Editing an antibody against a Methanosarcina CpXC domain-containing protein

The target is a CpXC domain-containing protein from Methanosarcina: MNNTKSCEVRCTKCRNWFSSQLLQFEDEESFLHSIMYKNREPCPYCNAVVTYDKEIMRFVEKDGTGKVVKETRYLYDF

The starting antibody Fv, numbered sequentially along each chain, is: VH: QVQLQESGPGLVKPSETLSLTCTVSGGSISNYYLSWIRQPPGKGLEWIGYIIPLVLANYNPSLKSRVTISVDTAKNQFSLNLNSVTAADTAVYYCARENPNVKPRRGKPEIENVWGQGTPVTVSS VL: DIVMTQSPLSLPVTPGEPASMSCRSSQSLLNSLGYSLLDWYLQKPGQSPQLLIYLNSFRRSGVSDRFSGSGSGTNFTLKISRVEAEDVGVYYCMQSYNPTETFGPGTKVDIK

All structures and binding outcomes here are computed predictions, not measurements.

Is binding up, down or flat after heavy Ile52Asp? Down, by prediction, so the starting design remains the baseline. Isoleucine rests against target Leu22, whereas the aspartate variant yields no reliable bound structure. A charged group probably suits this nonpolar neighbour poorly.

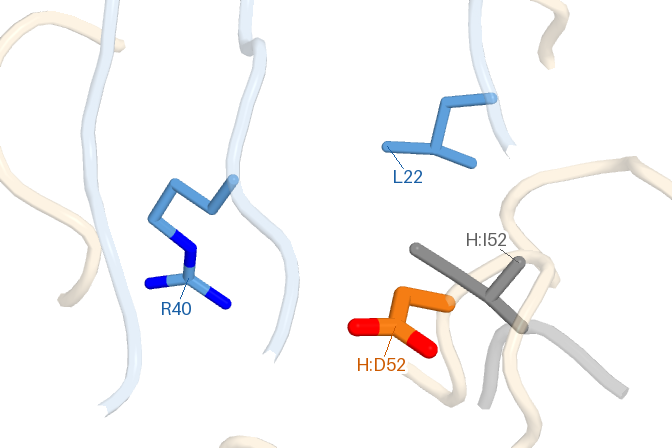
Heavy Ile52Asp is shown with the old side chain gray, the new one orange, and target Leu22 and Arg40 blue. Only one of the repeated predictions is pictured each time, with dashes for its possible hydrogen bonds; the text goes by what most predictions agree on, which may be fewer bonds.

Is light Ser96Glu a good idea or a bad one? Neither, really: predicted binding holds steady, and serine stays. Serine touches target Lys38 and hydrogen-bonds through its backbone to target Arg40, while glutamate bonds to target Tyr37 instead. Heavy Glu98 also loses its salt bridge to target Lys38, so gains and losses may cancel.

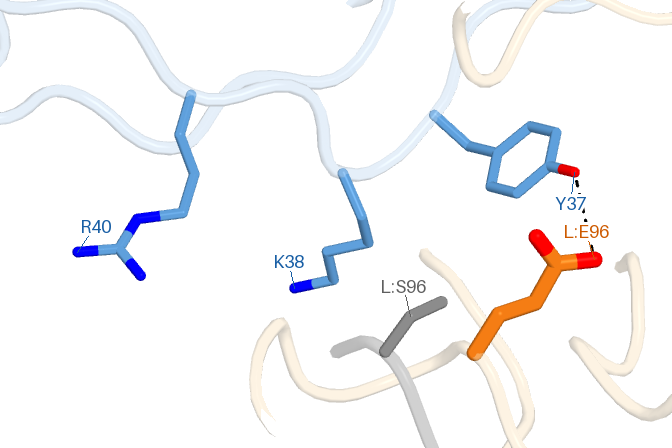
Light Ser96Glu is shown with target Tyr37, Lys38 and Arg40.

What verdict would you give light Leu55Ile with light Ser96Asn? Neutral; predicted binding is flat, and neither is kept. Light Ile55 retains target Tyr37 and adds target Ile35. Light Asn96 keeps target Lys38 but trades the bond to target Arg40 for contact with Tyr37.

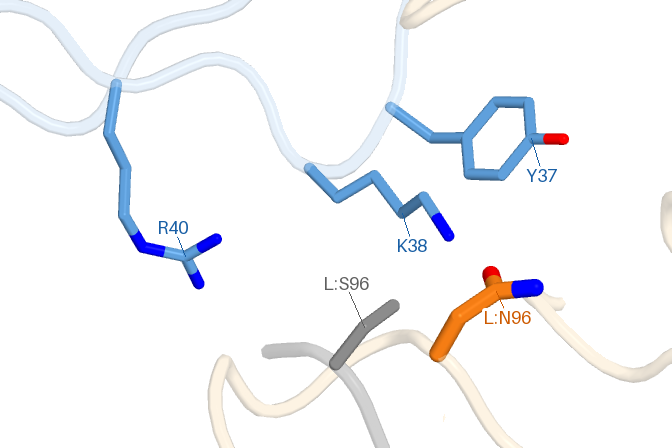
Light Ser96Asn is shown with target Tyr37, Lys38 and Arg40.

Does binding rise, fall or hold after heavy Asn101Val with heavy Ile111Leu? It is predicted to rise, and both enter the baseline. Valine keeps target Leu23 and adds target Met36, while leucine meets target Tyr37 as isoleucine does. A better nonpolar match at heavy 101 is plausible, but neither edit is tested alone.

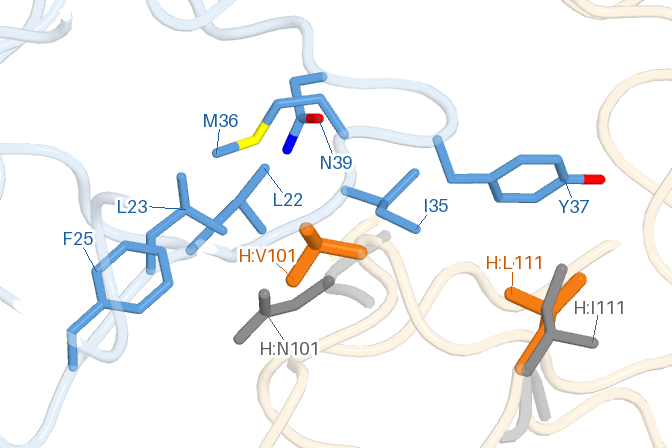
Heavy Asn101Val and Ile111Leu are shown with target residues including Leu23, Met36 and Tyr37.

Is pairing heavy Asn58Asp with light Leu33Glu a good idea or a bad one? A good idea: predicted affinity rises, and both are kept. Heavy 58 has no consistent target contact before or after. Light Glu33 gives up target Tyr76, reaches target Met36 and hydrogen-bonds to the backbone of target Lys54. That bond may outweigh repulsion from nearby target Asp53, though the edits' effects cannot be separated.

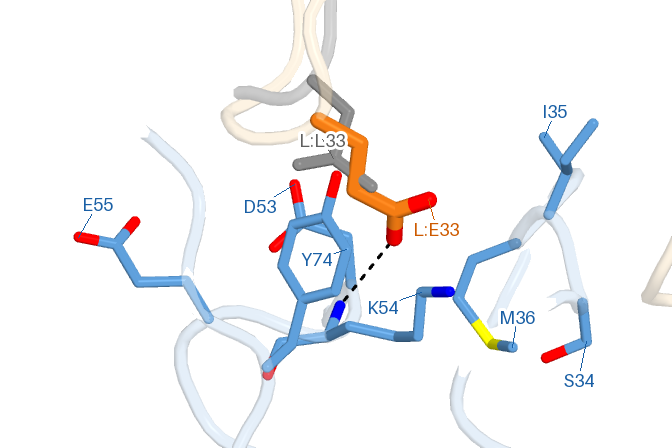
Light Leu33Glu is shown with target residues including Met36, Asp53, Lys54 and Tyr74.

How would you judge light Tyr35Arg? Neutral; modelled binding is level, and tyrosine stays. Both side chains lie against target Ile35, suggesting that the hydrocarbon stem of arginine can stand in for the ring.

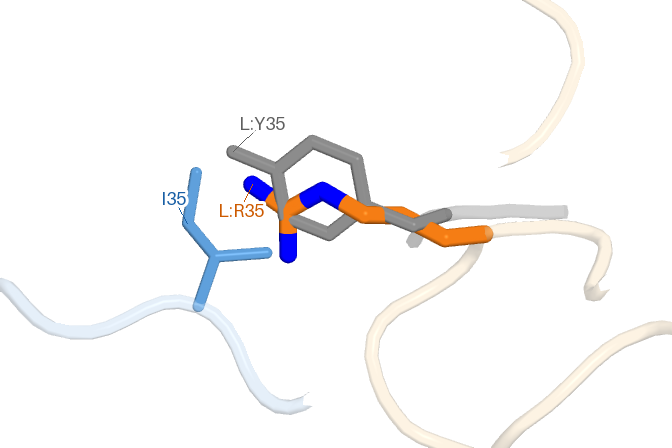
Light Tyr35Arg is shown with target Ile35.

Is binding up, down or flat after heavy Ile52Val with light Glu33Leu? Down, by prediction, so the baseline stands. The smaller valine still reaches target Leu22. Leucine regains target Tyr76 but loses target Met36 and the bond to the backbone of target Lys54. Either edit could be responsible.

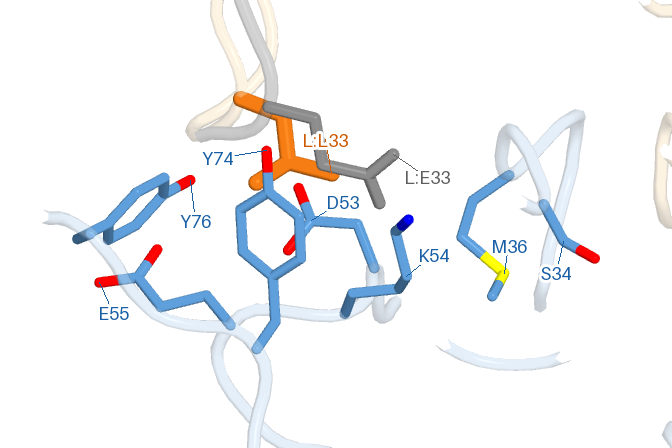
Light Glu33Leu is shown with target residues including Met36, Lys54 and Tyr76.

Is heavy Val55Ile a good move or a bad one? A good one: computed affinity rises, and isoleucine joins the baseline. Both residues touch target Gln21 and Leu22, and heavy Pro100 now meets that leucine too. The extra carbon may make this patch fit more snugly.

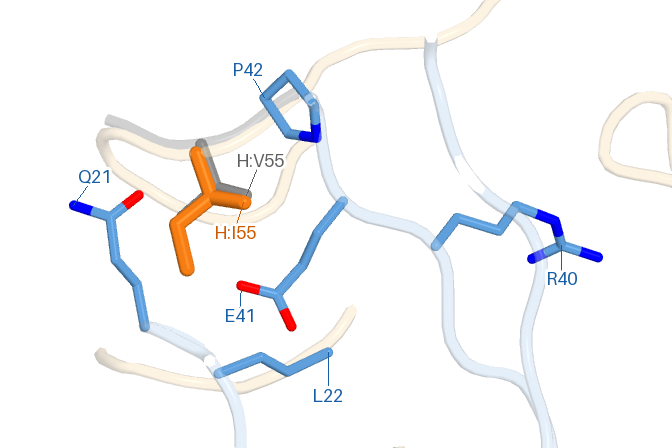
Heavy Val55Ile is shown with target Gln21, Leu22, Arg40, Glu41 and Pro42.

What is your verdict on heavy Ile55Phe? Unfavourable; predicted binding goes down, and isoleucine stays. The ring keeps target Gln21 and Leu22 and extends to target Glu41 and Pro42. These wider contacts do not explain the loss, though a rigid ring may fit less comfortably.

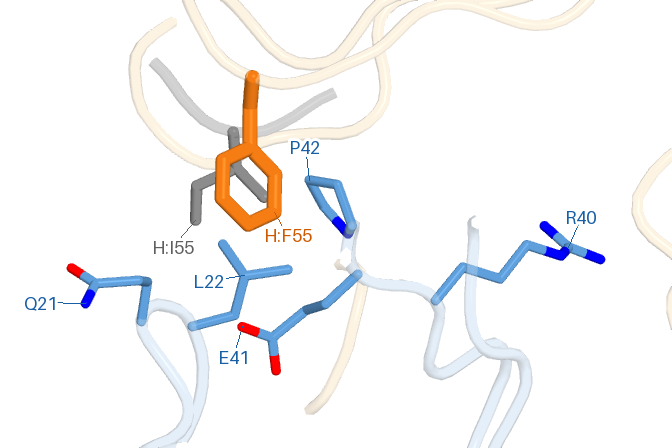
Heavy Ile55Phe is shown with target Gln21, Leu22, Arg40, Glu41 and Pro42.

Does binding rise, fall or hold after heavy Ile55Leu with light Glu33Leu? It is expected to fall, and both are dropped. Heavy Leu55 leaves target Gln21 and Leu22 for target Pro42, while light Leu33 again lacks the bond to target Lys54. Both the altered branching and the missing polar group could contribute.

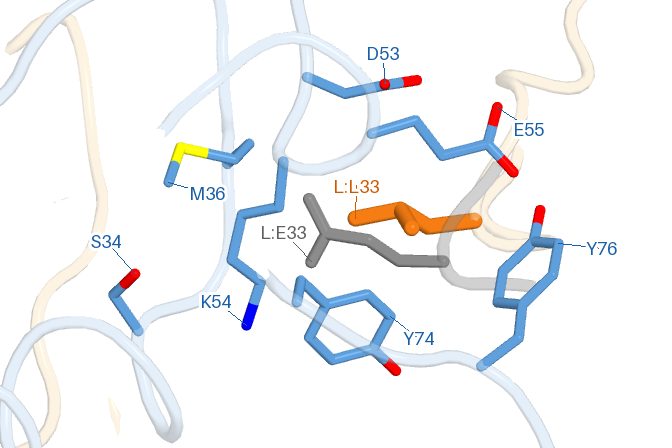
Light Glu33Leu is shown with target residues including Asp53, Lys54 and Tyr74.

Is heavy Ile52Trp a good idea or a bad one? A bad idea: predicted binding drops, and the baseline stands. Tryptophan retains target Leu22 and adds target Glu41. Since aspartate also fares worse, the position seems to prefer a nonpolar side chain of moderate size.

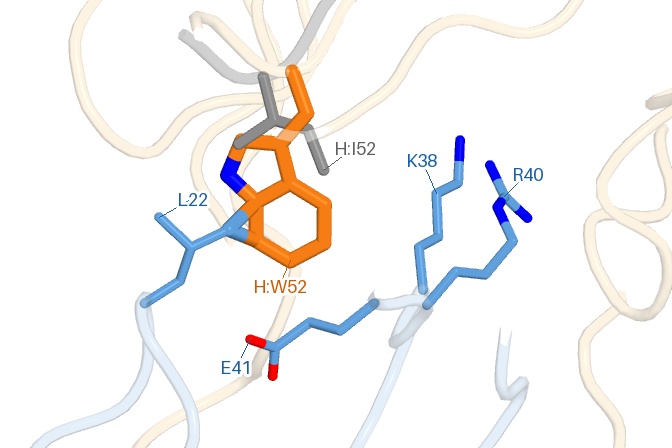
Heavy Ile52Trp is shown with target Leu22, Lys38, Arg40 and Glu41.

What verdict fits light Ser96Met with light Tyr97Thr? Neutral; computed binding is flat, and neither is kept. Methionine gains target Tyr37 but loses the backbone bond to target Arg40, and threonine gives up the tyrosine's glancing contacts. Target Arg40 also swaps its salt bridge from light Glu101 to heavy Asp58, perhaps an even exchange.

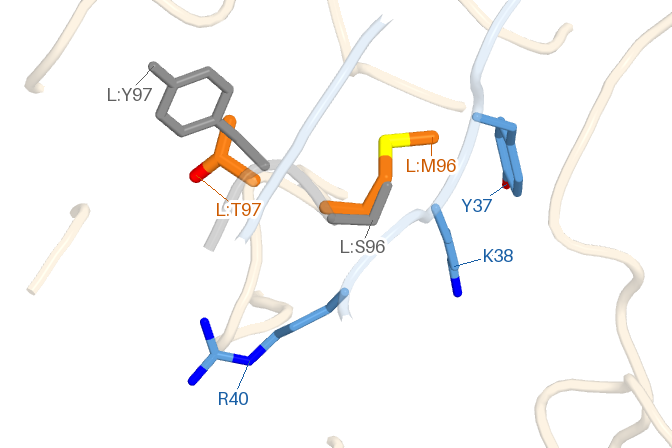
Light Ser96Met and Tyr97Thr are shown with target Tyr37, Lys38 and Arg40.

Is binding up, down or flat after heavy Pro100Val with light Ser32Gln? Down, by prediction, so both are discarded. Valine keeps target Leu22 but loses target Leu23 and the backbone hydrogen bonds with target Tyr37 and Lys38. Glutamine loses the serine's side-chain bond to target Asp53. Proline's rigidity and serine's short reach may both matter.

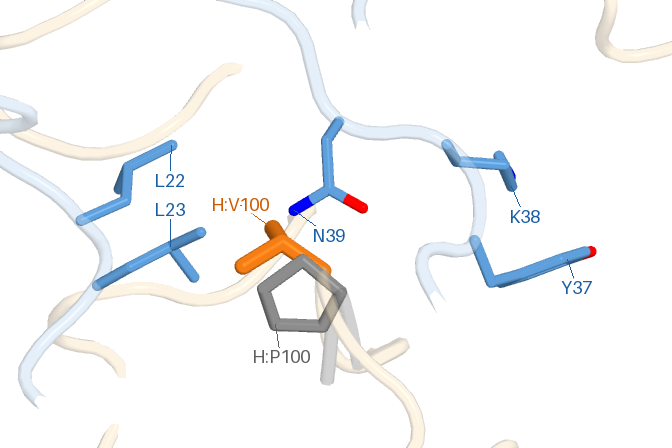
Heavy Pro100Val is shown with target Leu22, Leu23, Tyr37, Lys38 and Asn39.

Is heavy Asn31Tyr a good move or a bad one? Neither: predicted binding holds steady, and asparagine stays. Its hydrogen bonds to the backbone of target Gln21 and Leu22 give way to tyrosine leaning against the same residues, apparently for similar value.

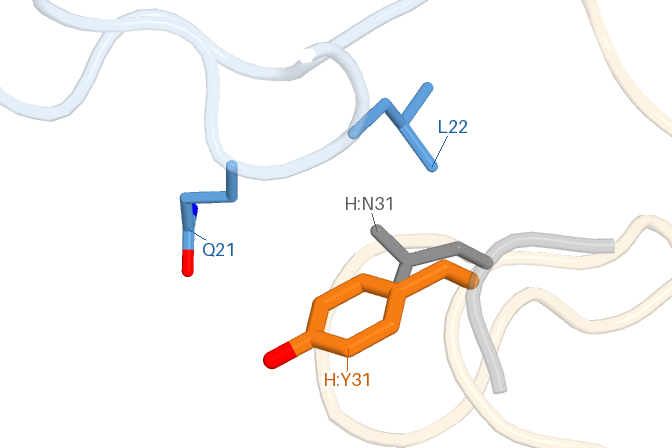
Heavy Asn31Tyr is shown with target Gln21 and Leu22.

How would you judge heavy Glu98Arg? Highly favourable; predicted binding rises by a large margin, and arginine enters the baseline. Glutamate forms a salt bridge with target Lys38, whereas arginine lies against target Tyr37. Heavy Tyr33 also shifts its hydrogen bond from the backbone of target Lys38 to target Asn39. Arginine's flat, positive group often pairs well with aromatic rings, which may help here, though the contacts alone do not explain so large a gain.

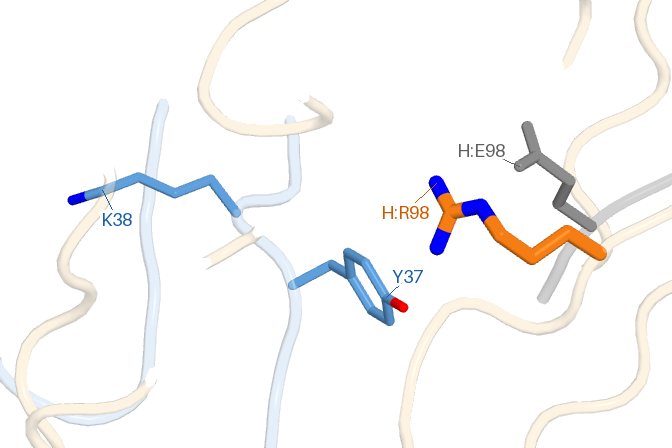
Heavy Glu98Arg is shown with target Tyr37 and Lys38.

Does binding rise, fall or hold after heavy Leu54Gly? It is predicted to hold, and leucine stays. Either residue only grazes target Gln21, so this side chain probably contributes little.

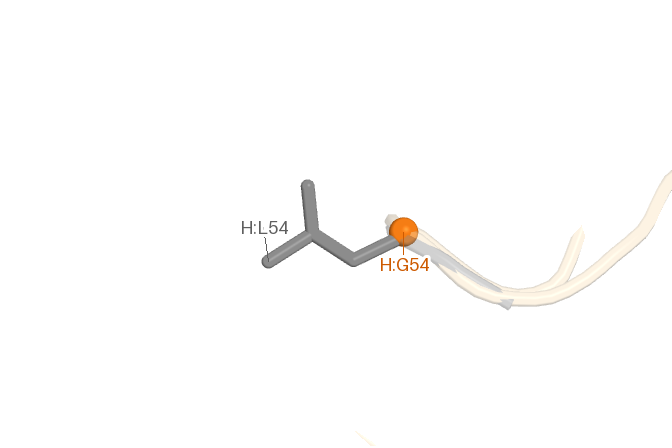
Heavy Leu54Gly is shown with no target residue close enough to draw.

Is pairing heavy Ile29Leu with light Pro99Val a good idea or a bad one? Neither, really: modelled binding is steady, and the baseline stands. Heavy 29 has no lasting target contact in either form, and valine takes over the proline's place against target Arg40.

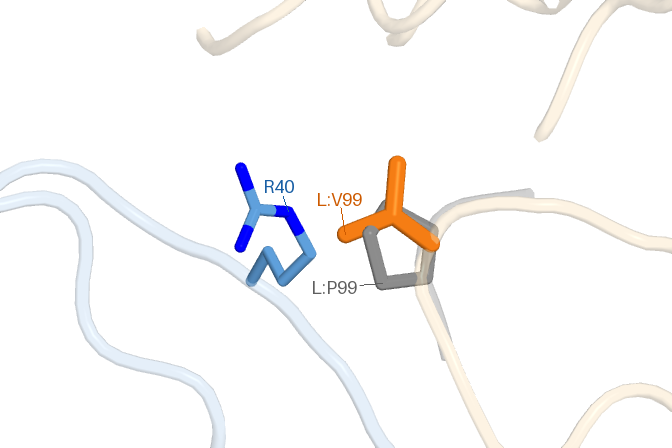
Light Pro99Val is shown with target Arg40.

The best design carries heavy Val55Ile, Asn58Asp, Glu98Arg, Asn101Val and Ile111Leu, plus light Leu33Glu. It is predicted to bind far better than the start, with a confidently modelled interface.

Its sequence is: VH: QVQLQESGPGLVKPSETLSLTCTVSGGSISNYYLSWIRQPPGKGLEWIGYIIPLILADYNPSLKSRVTISVDTAKNQFSLNLNSVTAADTAVYYCARRNPVVKPRRGKPELENVWGQGTPVTVSS VL: DIVMTQSPLSLPVTPGEPASMSCRSSQSLLNSEGYSLLDWYLQKPGQSPQLLIYLNSFRRSGVSDRFSGSGSGTNFTLKISRVEAEDVGVYYCMQSYNPTETFGPGTKVDIK

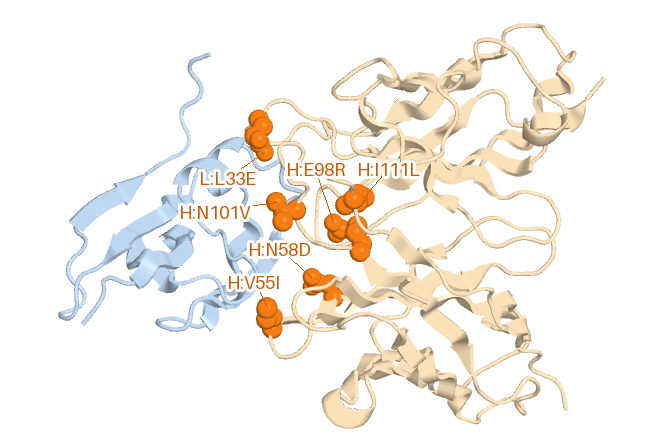
The final complex is shown with the target pale blue, the binder pale orange and the changed side chains as orange spheres.

The predictions favour medium-sized nonpolar side chains around target Leu22, Leu23 and Met36: isoleucine at heavy 52 and 55 and, on the evidence of paired edits, proline at heavy 100 and valine at heavy 101. Beside target Tyr37 they strongly prefer arginine to glutamate at heavy 98, with heavy Leu111 and light Asp39 and Leu55 also meeting that tyrosine.

Near target Asp53 and Lys54 they lean toward hydrogen-bonding partners, light Ser32 and Glu33, again judged only in pairs. In the final model, light Glu33 forms a salt bridge with target Lys54, as heavy Asp58 does with target Arg40. Heavy 31 and 54 and light 35 and 96 tolerate the edits tried without benefit. The predictions argue against aspartate at heavy 52 and bulky rings at heavy 52 or 55, even when those rings touch more of the target.